Mutating a minibinder against LygB

Target, LygB from Enterobacteriaceae (possibly a single domain): MKNVPESVIAELRQLSGKTRTLCIENNMPCVVSYARDCDDESVSRTLVAYTDSETGAYDRSITAAIMLLKMNEAPPENFISLLKLMECKELVTNAFCSMKNESLH

Starting binder, 77 residues: QDFVEDIKSPKMSDEQRTAIVSLVAFVLHLADKGGYRDKKEIKILKELLEAYAKETKSPTVKDLLQFLINILDEILQ

Modelled complex:
């Protein structure tokens, strides 16, 4: 990513701040993020978000996106390997078969 | 809750990014299917996520894992 002028970043922050204010006023969860130019080994992002489970301003997908964007550590290789072994296809298949054969136990 | 943050994150490899995005998508998919799951398999996944949450020192990674664990707990009840 290339360097972005600070005046552009300032304008984006103002626009996303207004967006967040409107979402708060209307009980709407939201996420806005933009990647800023940085060095070769890292990405700098601005994250502007609102969620409130107590008022019902909550959405699983928006919350998941917020959590993913906030990550500051890559998952370790052994964890990735275990996830691949657990691949969702086998878990879904087993759940489906269990439902159809509920009388097995 | 107010989230206006400038965040600097290390670049992930395509494999790392795919793995974590796929995990999140899978857990959300399980939540959408309702009560059609083998709960033993869901418990195994939860235990894996809890082990990683215990080992990581990153508060933001802990938050993501706890979010997924809470969804799995909701499925298991």
């Amino acid at each position: 990513m290339k360097n972005v002028p600070e005046s552009v970043i300032a304008e984006l922050r103002q626009l996303s701040g207004k967006t967040r204010t409107l979402c708060i006023e209307n009980n709407m969860p939201c996420v806005v993020s933009y990647a800023r130019d940085c060095d070769d080994e890292s990405v700098s992002r601005t994250l502007v978000a609102y969620t409130d489970s107590e008022t019902g301003a909550y959405d699983r997908s928006i919350t998941a996106a917020i959590m993913l964007l906030k990550m500051n550590e890559a998952p370790p290789e052994n964890f990735i390997s275990l996830l691949k072994l657990m691949e969702c296809k086998e878990l879904v298949t087993n759940a489906f078969c269990s439902m159809k054969n509920e009388s097995l136990h | 809750q107010d989230f206006v943050e400038d965040i600097k994150s290390p670049k992930m490899s395509d494999e790392q990014r795919t793995a974590i995005v796929s995990l999140v998508a899978f857990v959300l998919h399980l939540a959408d299917k309702g009560g059609y799951r083998d709960k033993k398999e869901i418990k195994i996944l939860k235990e894996l996520l809890e082990a990683y949450a215990k080992e990581t020192k990153s508060p933001t990674v802990k938050d993501l894992l706890q979010f997924l664990i809470n969804i799995l707990d909701e499925i298991l009840q």

The binder's opening strand pairs with a LygB strand along V43 to A49. Its three helices cover LygB's helical surface, including the nonpolar M67, L68, F79 and M86, with the charged R60 and K84 nearby.

All structures and binding effects here are predicted by computation, not measured. Each round mutates the binder that is the running best and is compared with it.

Round 1 changes F to Q at position 3 and I to F at position 20, which is predicted to destabilize the complex. On the strand, Q3 keeps the backbone hydrogen bond to LygB's A49 but leaves its K70. In the first helix, the bulkier F20 trades target L68 for P75. Either change in packing could be responsible.

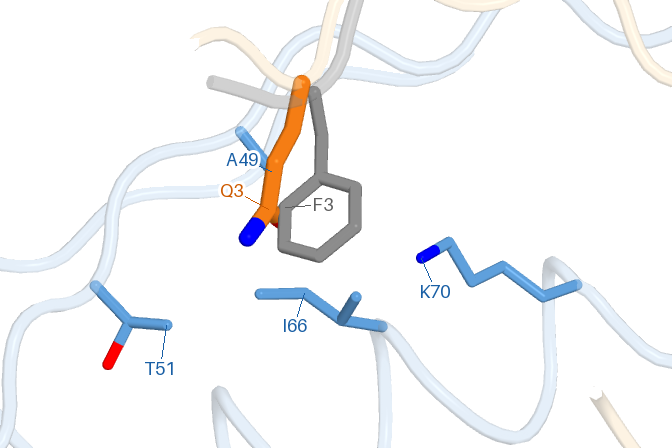
F to Q at position 3 beside target A49 and K70, with the old side chain gray, the new one orange and target residues blue. Only one of the repeated predictions is pictured each time, with dashes for its possible hydrogen bonds; some don't hold up in repeat predictions, and the text doesn't count them.

Round 2 tries K to R at position 11, L to E at position 23 and K to N at position 57. The modelled complex is less stable. Loop residue R11 gains a hydrogen bond to the target's D39 backbone, and position 57 had little contact to lose. E23 gives up target F79, and putting a charge on this nonpolar patch is the likeliest cost.

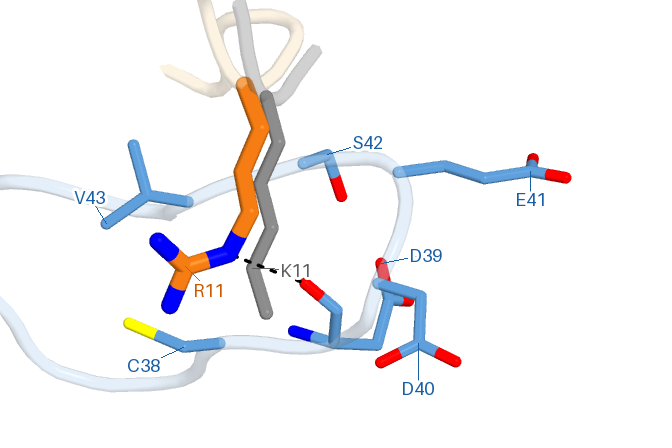
K to R at position 11, with target C38 through V43.

In round 3, D to W at position 2, F to V at position 3 and T to R at position 56 are together predicted to destabilize the complex. W2 lies against LygB's R20 and Y50 but cannot form the old salt bridge to R20. V3 keeps the strand pairing, while R56 loses a loop hydrogen bond to target E73. The lost polar contacts may outweigh the new packing.

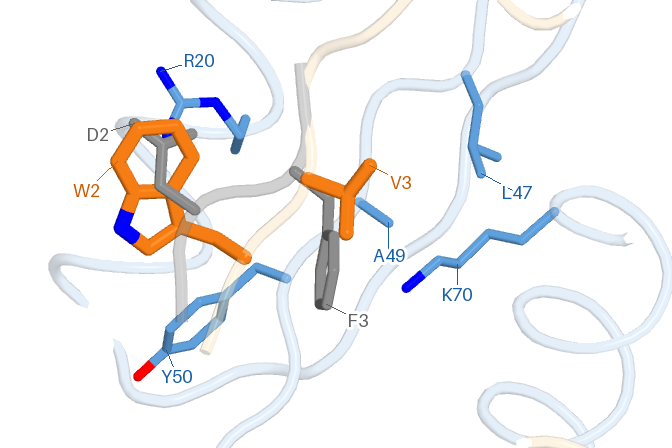
D to W at position 2 and F to V at position 3, near target R20, L47, A49 and Y50.

Round 4 pairs K to Y at position 11 with L to M at position 45, and predicted stability falls. Y11 retains the lysine's contacts and adds target D40, but offers no positive charge to that acidic loop. In the second helix, M45 slips off target M86. Either could matter.

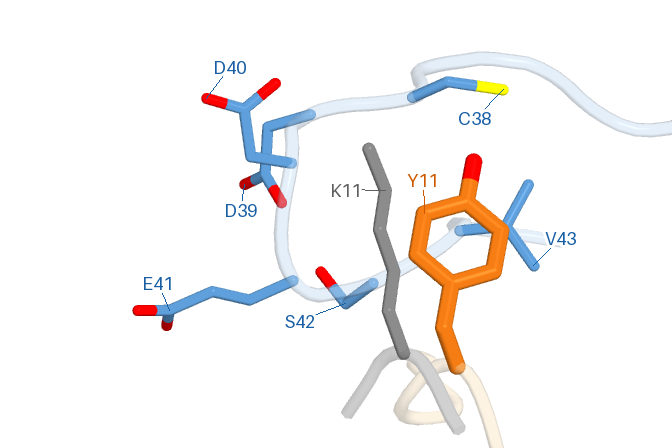
K to Y at position 11, with target C38 through V43.

Round 5 makes D to N at position 2 and E to T at position 41, and is predicted to stabilize the complex. N2 replaces the salt bridge to LygB's R20 with a neutral hydrogen bond. Binder position 41 only grazes the target before and after, so the contacts do not readily explain the gain. Both mutations enter the running best.

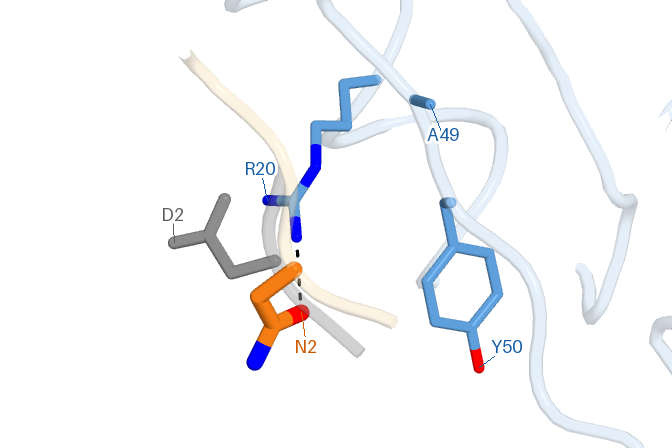
D to N at position 2, near target R20, A49 and Y50.

Round 6 changes T to A at position 60 and F to M at position 67, both in the third helix. Computed stability drops sharply. The binder's T60 hydrogen-bonded to target N72 and the K70 backbone, which an alanine side chain cannot do. Its F67 ring covered target R60, T63 and A64, whereas methionine reaches only LygB's M67.

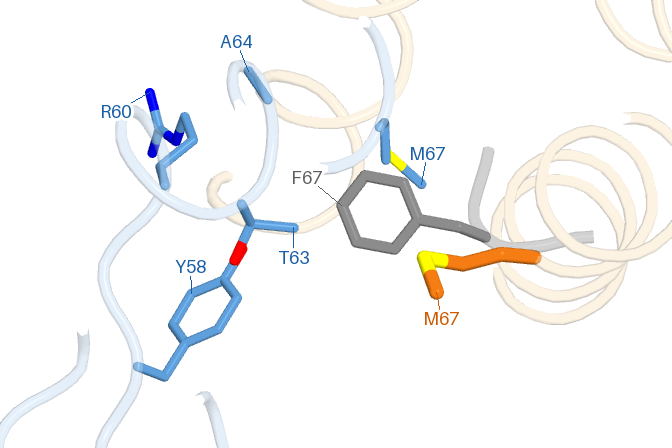
F to M at position 67, near target R60, T63, A64 and M67.

Round 7 brings F to V at position 3, I to V at position 7 and L to I at position 48. These are predicted to stabilize the complex, and all are carried forward. Both valines keep their backbone bonds to LygB, and valine's preference for strands may help. I48 still touches target F79 and L82 but exchanges L83 for M86. V3 also appeared in round 3, so its effect cannot be judged apart from its companions.

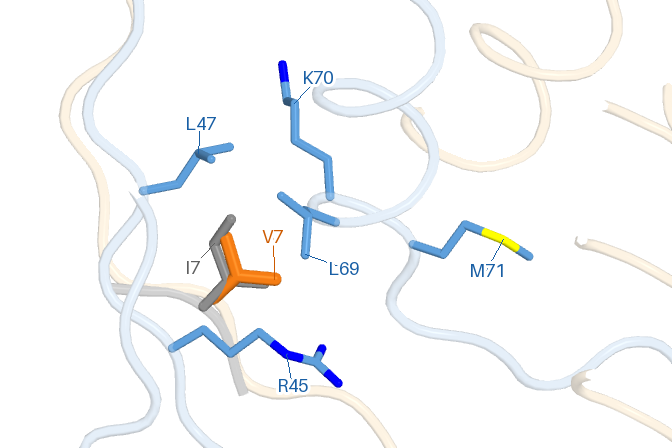
I to V at position 7, near target R45, L47 and K70.

With S to A at position 9 and V to I at position 24, round 8 leaves predicted stability about the same, and the running best stands. A9 loses a hydrogen bond to the target's M71 backbone but still pairs with its V43. I24 rests on target L68 as valine did. The serine hydroxyl appears dispensable here.

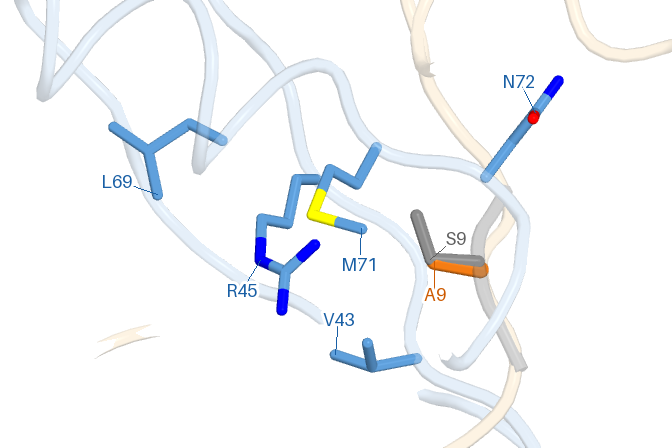
S to A at position 9, near target V43 and M71.

Round 9, Y to K at position 52 and T to W at position 60, is predicted to destabilize the complex severely. K52 abandons the tyrosine's hydrogen bond to target E73 and its packing against P75, P76 and F79. W60 swaps threonine's bonds for one to the target's M67 backbone and settles against L68 and M71. Binder I20 loses M71 and V24 loses L68, which suggests crowding.

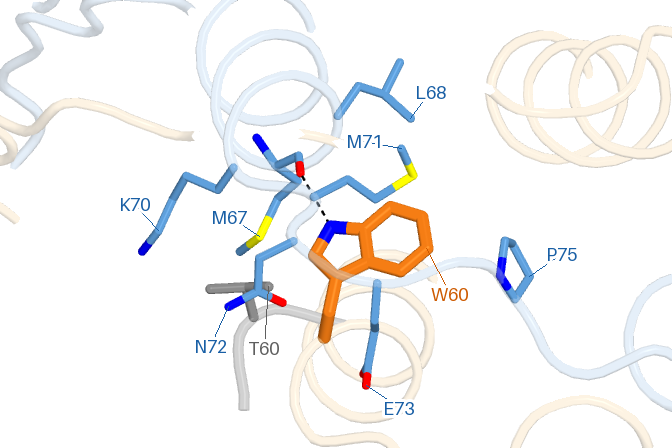
T to W at position 60, near target M67, L68, K70, M71 and N72.

Round 10 combines K to R at position 11 with E to R at position 15. The prediction barely moves, and neither is kept. R11 holds the same backbone bonds as lysine. In the first helix, R15 replaces a salt bridge to target K84 with one to E77, which perhaps offsets sitting near K84's like charge.

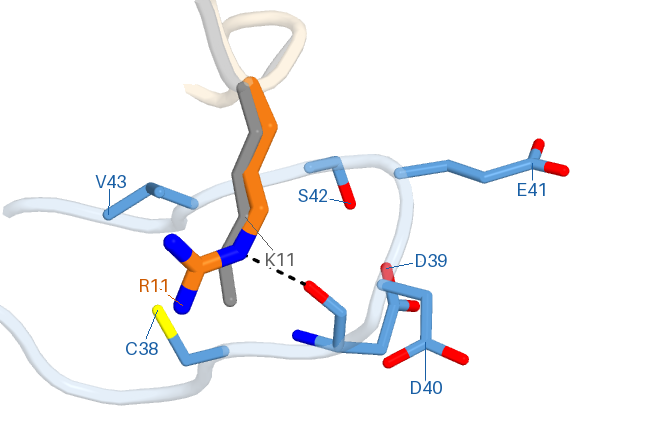
K to R at position 11, with target D39, D40, E41 and S42.

Round 11 introduces K to H at position 8, E to N at position 15 and L to K at position 23, giving a less stable complex in the model. H8 adds a hydrogen bond to target S42, but N15 has no salt bridge and hardly reaches I80 or K84. K23 leaves target F79, as E23 did, hinting that neither charge suits this position.

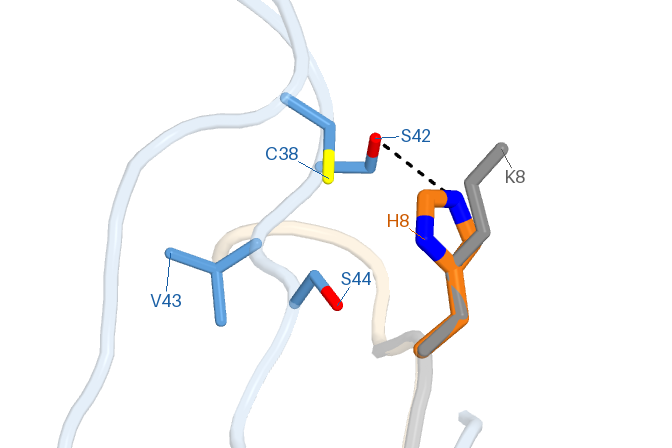
K to H at position 8, near target S42, V43 and S44.

In round 12, E to R at position 5, D to G at position 6 and E to V at position 15 are predicted to destabilize the complex greatly. R5 brings positive charge close to target R13, while G6 forfeits salt bridges to R13 and R36 and a hydrogen bond to T46. The strand pairing shifts, and V15 loses the bridge to target K84. Stripping acids from beside these basic residues is probably costly.

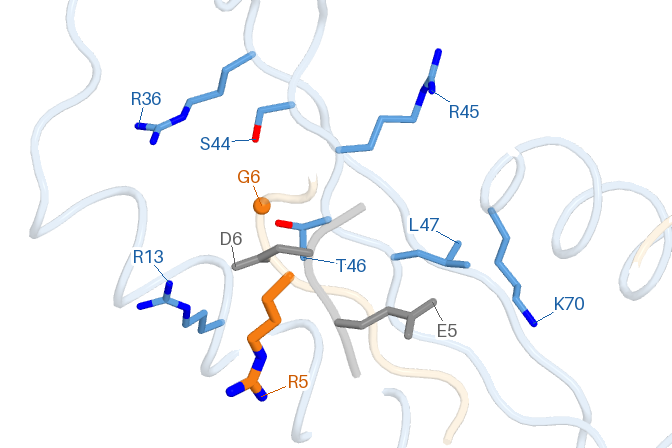
E to R at position 5 and D to G at position 6, near target R13, R36 and T46.

Round 13 tests L to I at position 45, V to S at position 61 and E to Y at position 74. A large loss of stability is predicted. I45 draws back from target M86. In the third helix, S61 gains a hydrogen bond to target E73, but Y74 cannot keep the salt bridge to R60.

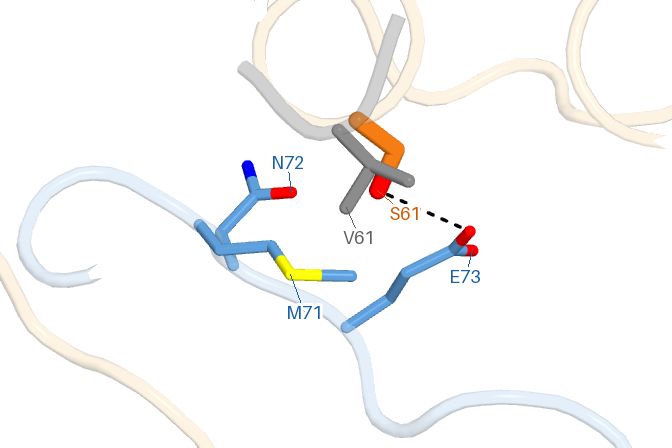
V to S at position 61, with target M71, N72 and E73.

Round 14 changes V to A at position 24 and L to I at position 45, with essentially no predicted effect, so the running best is unchanged. A24 still meets target L68, and this time I45 stays on M86. Since isoleucine is tolerated here, round 13's loss more likely involves position 61 or 74.

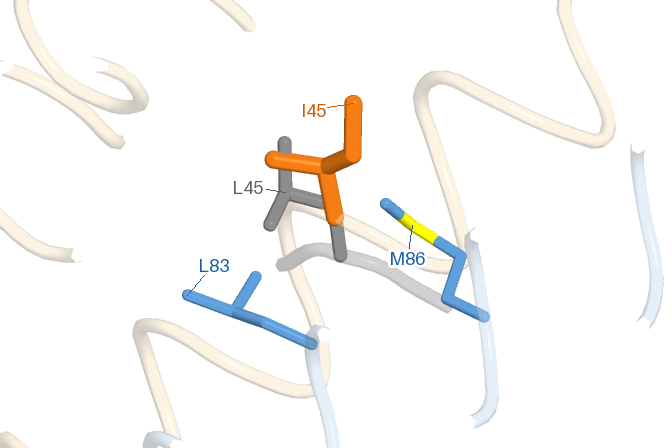
L to I at position 45, with target L83 and M86.

Round 15 makes R to Y at position 37, V to A at position 61 and L to K at position 64. It is predicted to destabilize the complex heavily. No reliable bound arrangement emerges, so only the old contacts offer clues. R37 formed a salt bridge with target E90, V61 touched E73, and L64 lay against M67 and M71. Burying a lysine between those methionines would plausibly be expensive.

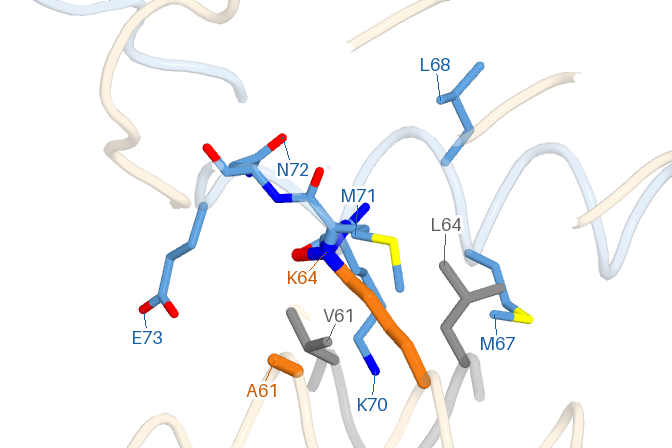
L to K at position 64 and V to A at position 61, near target M67, M71 and E73.

For round 16, T to N at position 41 and F to N at position 67, the computed complex is far less stable. Binder position 41 remains marginal to the interface. The small, polar N67 loses target R60, T63 and A64 and only brushes M67. As in round 6, removing the aromatic ring is a likely cause.

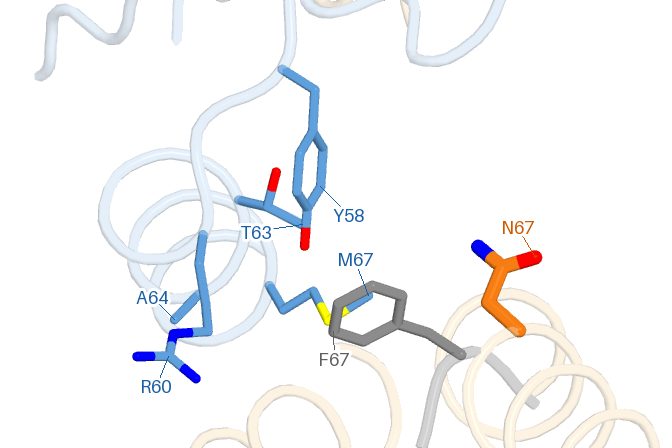
F to N at position 67, near target R60, T63, A64 and M67.

Round 17 changes Q to K at position 16, A to H at position 31 and L to R at position 49, and is predicted to destabilize the complex strongly. K16 gains a salt bridge to target E77 but loses its hold on P75, and H31 adds a hydrogen bond to R60. R49 no longer touches target F79. The new polar contacts apparently cannot make up for the lost packing.

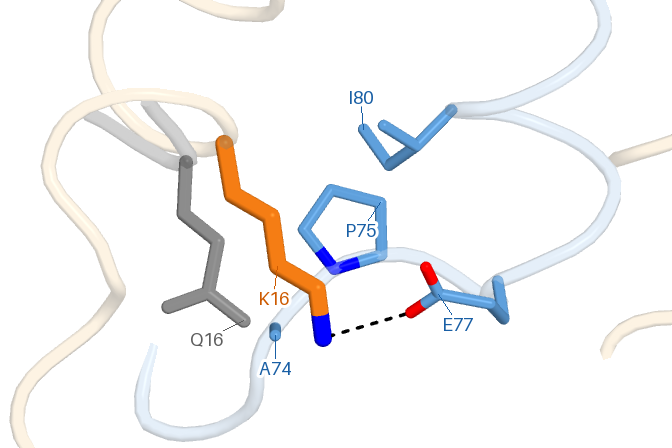
Q to K at position 16, near target P75, E77 and I80.

The best design overall comes from round 7. It carries N2, V3, V7, T41 and I48, has a confidently modelled interface, and is predicted to form a more stable complex than the starting binder.

Its sequence: QNVVEDVKSPKMSDEQRTAIVSLVAFVLHLADKGGYRDKKTIKILKEILEAYAKETKSPTVKDLLQFLINILDEILQ

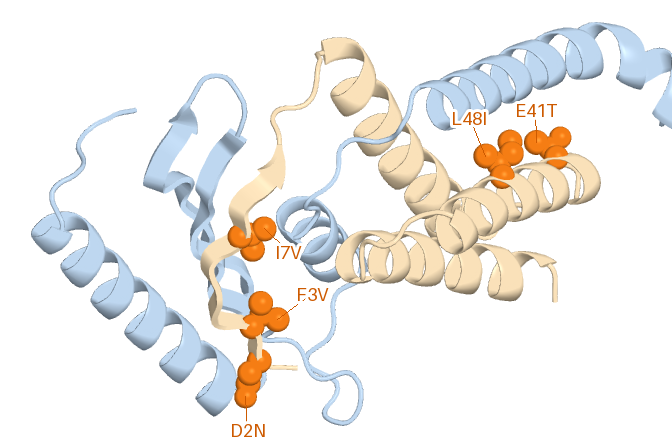
The final complex, with LygB pale blue, the binder pale orange and side chains that differ from the start as orange spheres.

Because mutations came in groups, the lessons for single positions are inferences. The predictions favor a binder strand paired with LygB's V43 to A49, with valines fitting at binder positions 3 and 7, asparagine at 2 facing target R20, and aspartate at 6 facing R13 and R36. On the helices, they favor nonpolar side chains at binder positions 23, 48 and 49 against target F79, and at 64 against M67 and M71. Aromatic rings suit binder position 52, over target P75 and F79, and position 67, over T63 and A64. Threonine at binder position 60 supplies compact hydrogen bonding to target K70 and N72, and glutamate at 74 complements target R60.

There is some freedom at binder positions 9, 11 and 24, and position 15 accepts a long side chain of either charge. What the predictions discourage is putting charges on the nonpolar patches, removing the aromatic rings, adding bulk at binder position 60, and taking away the acid that faces LygB's R13 and R36.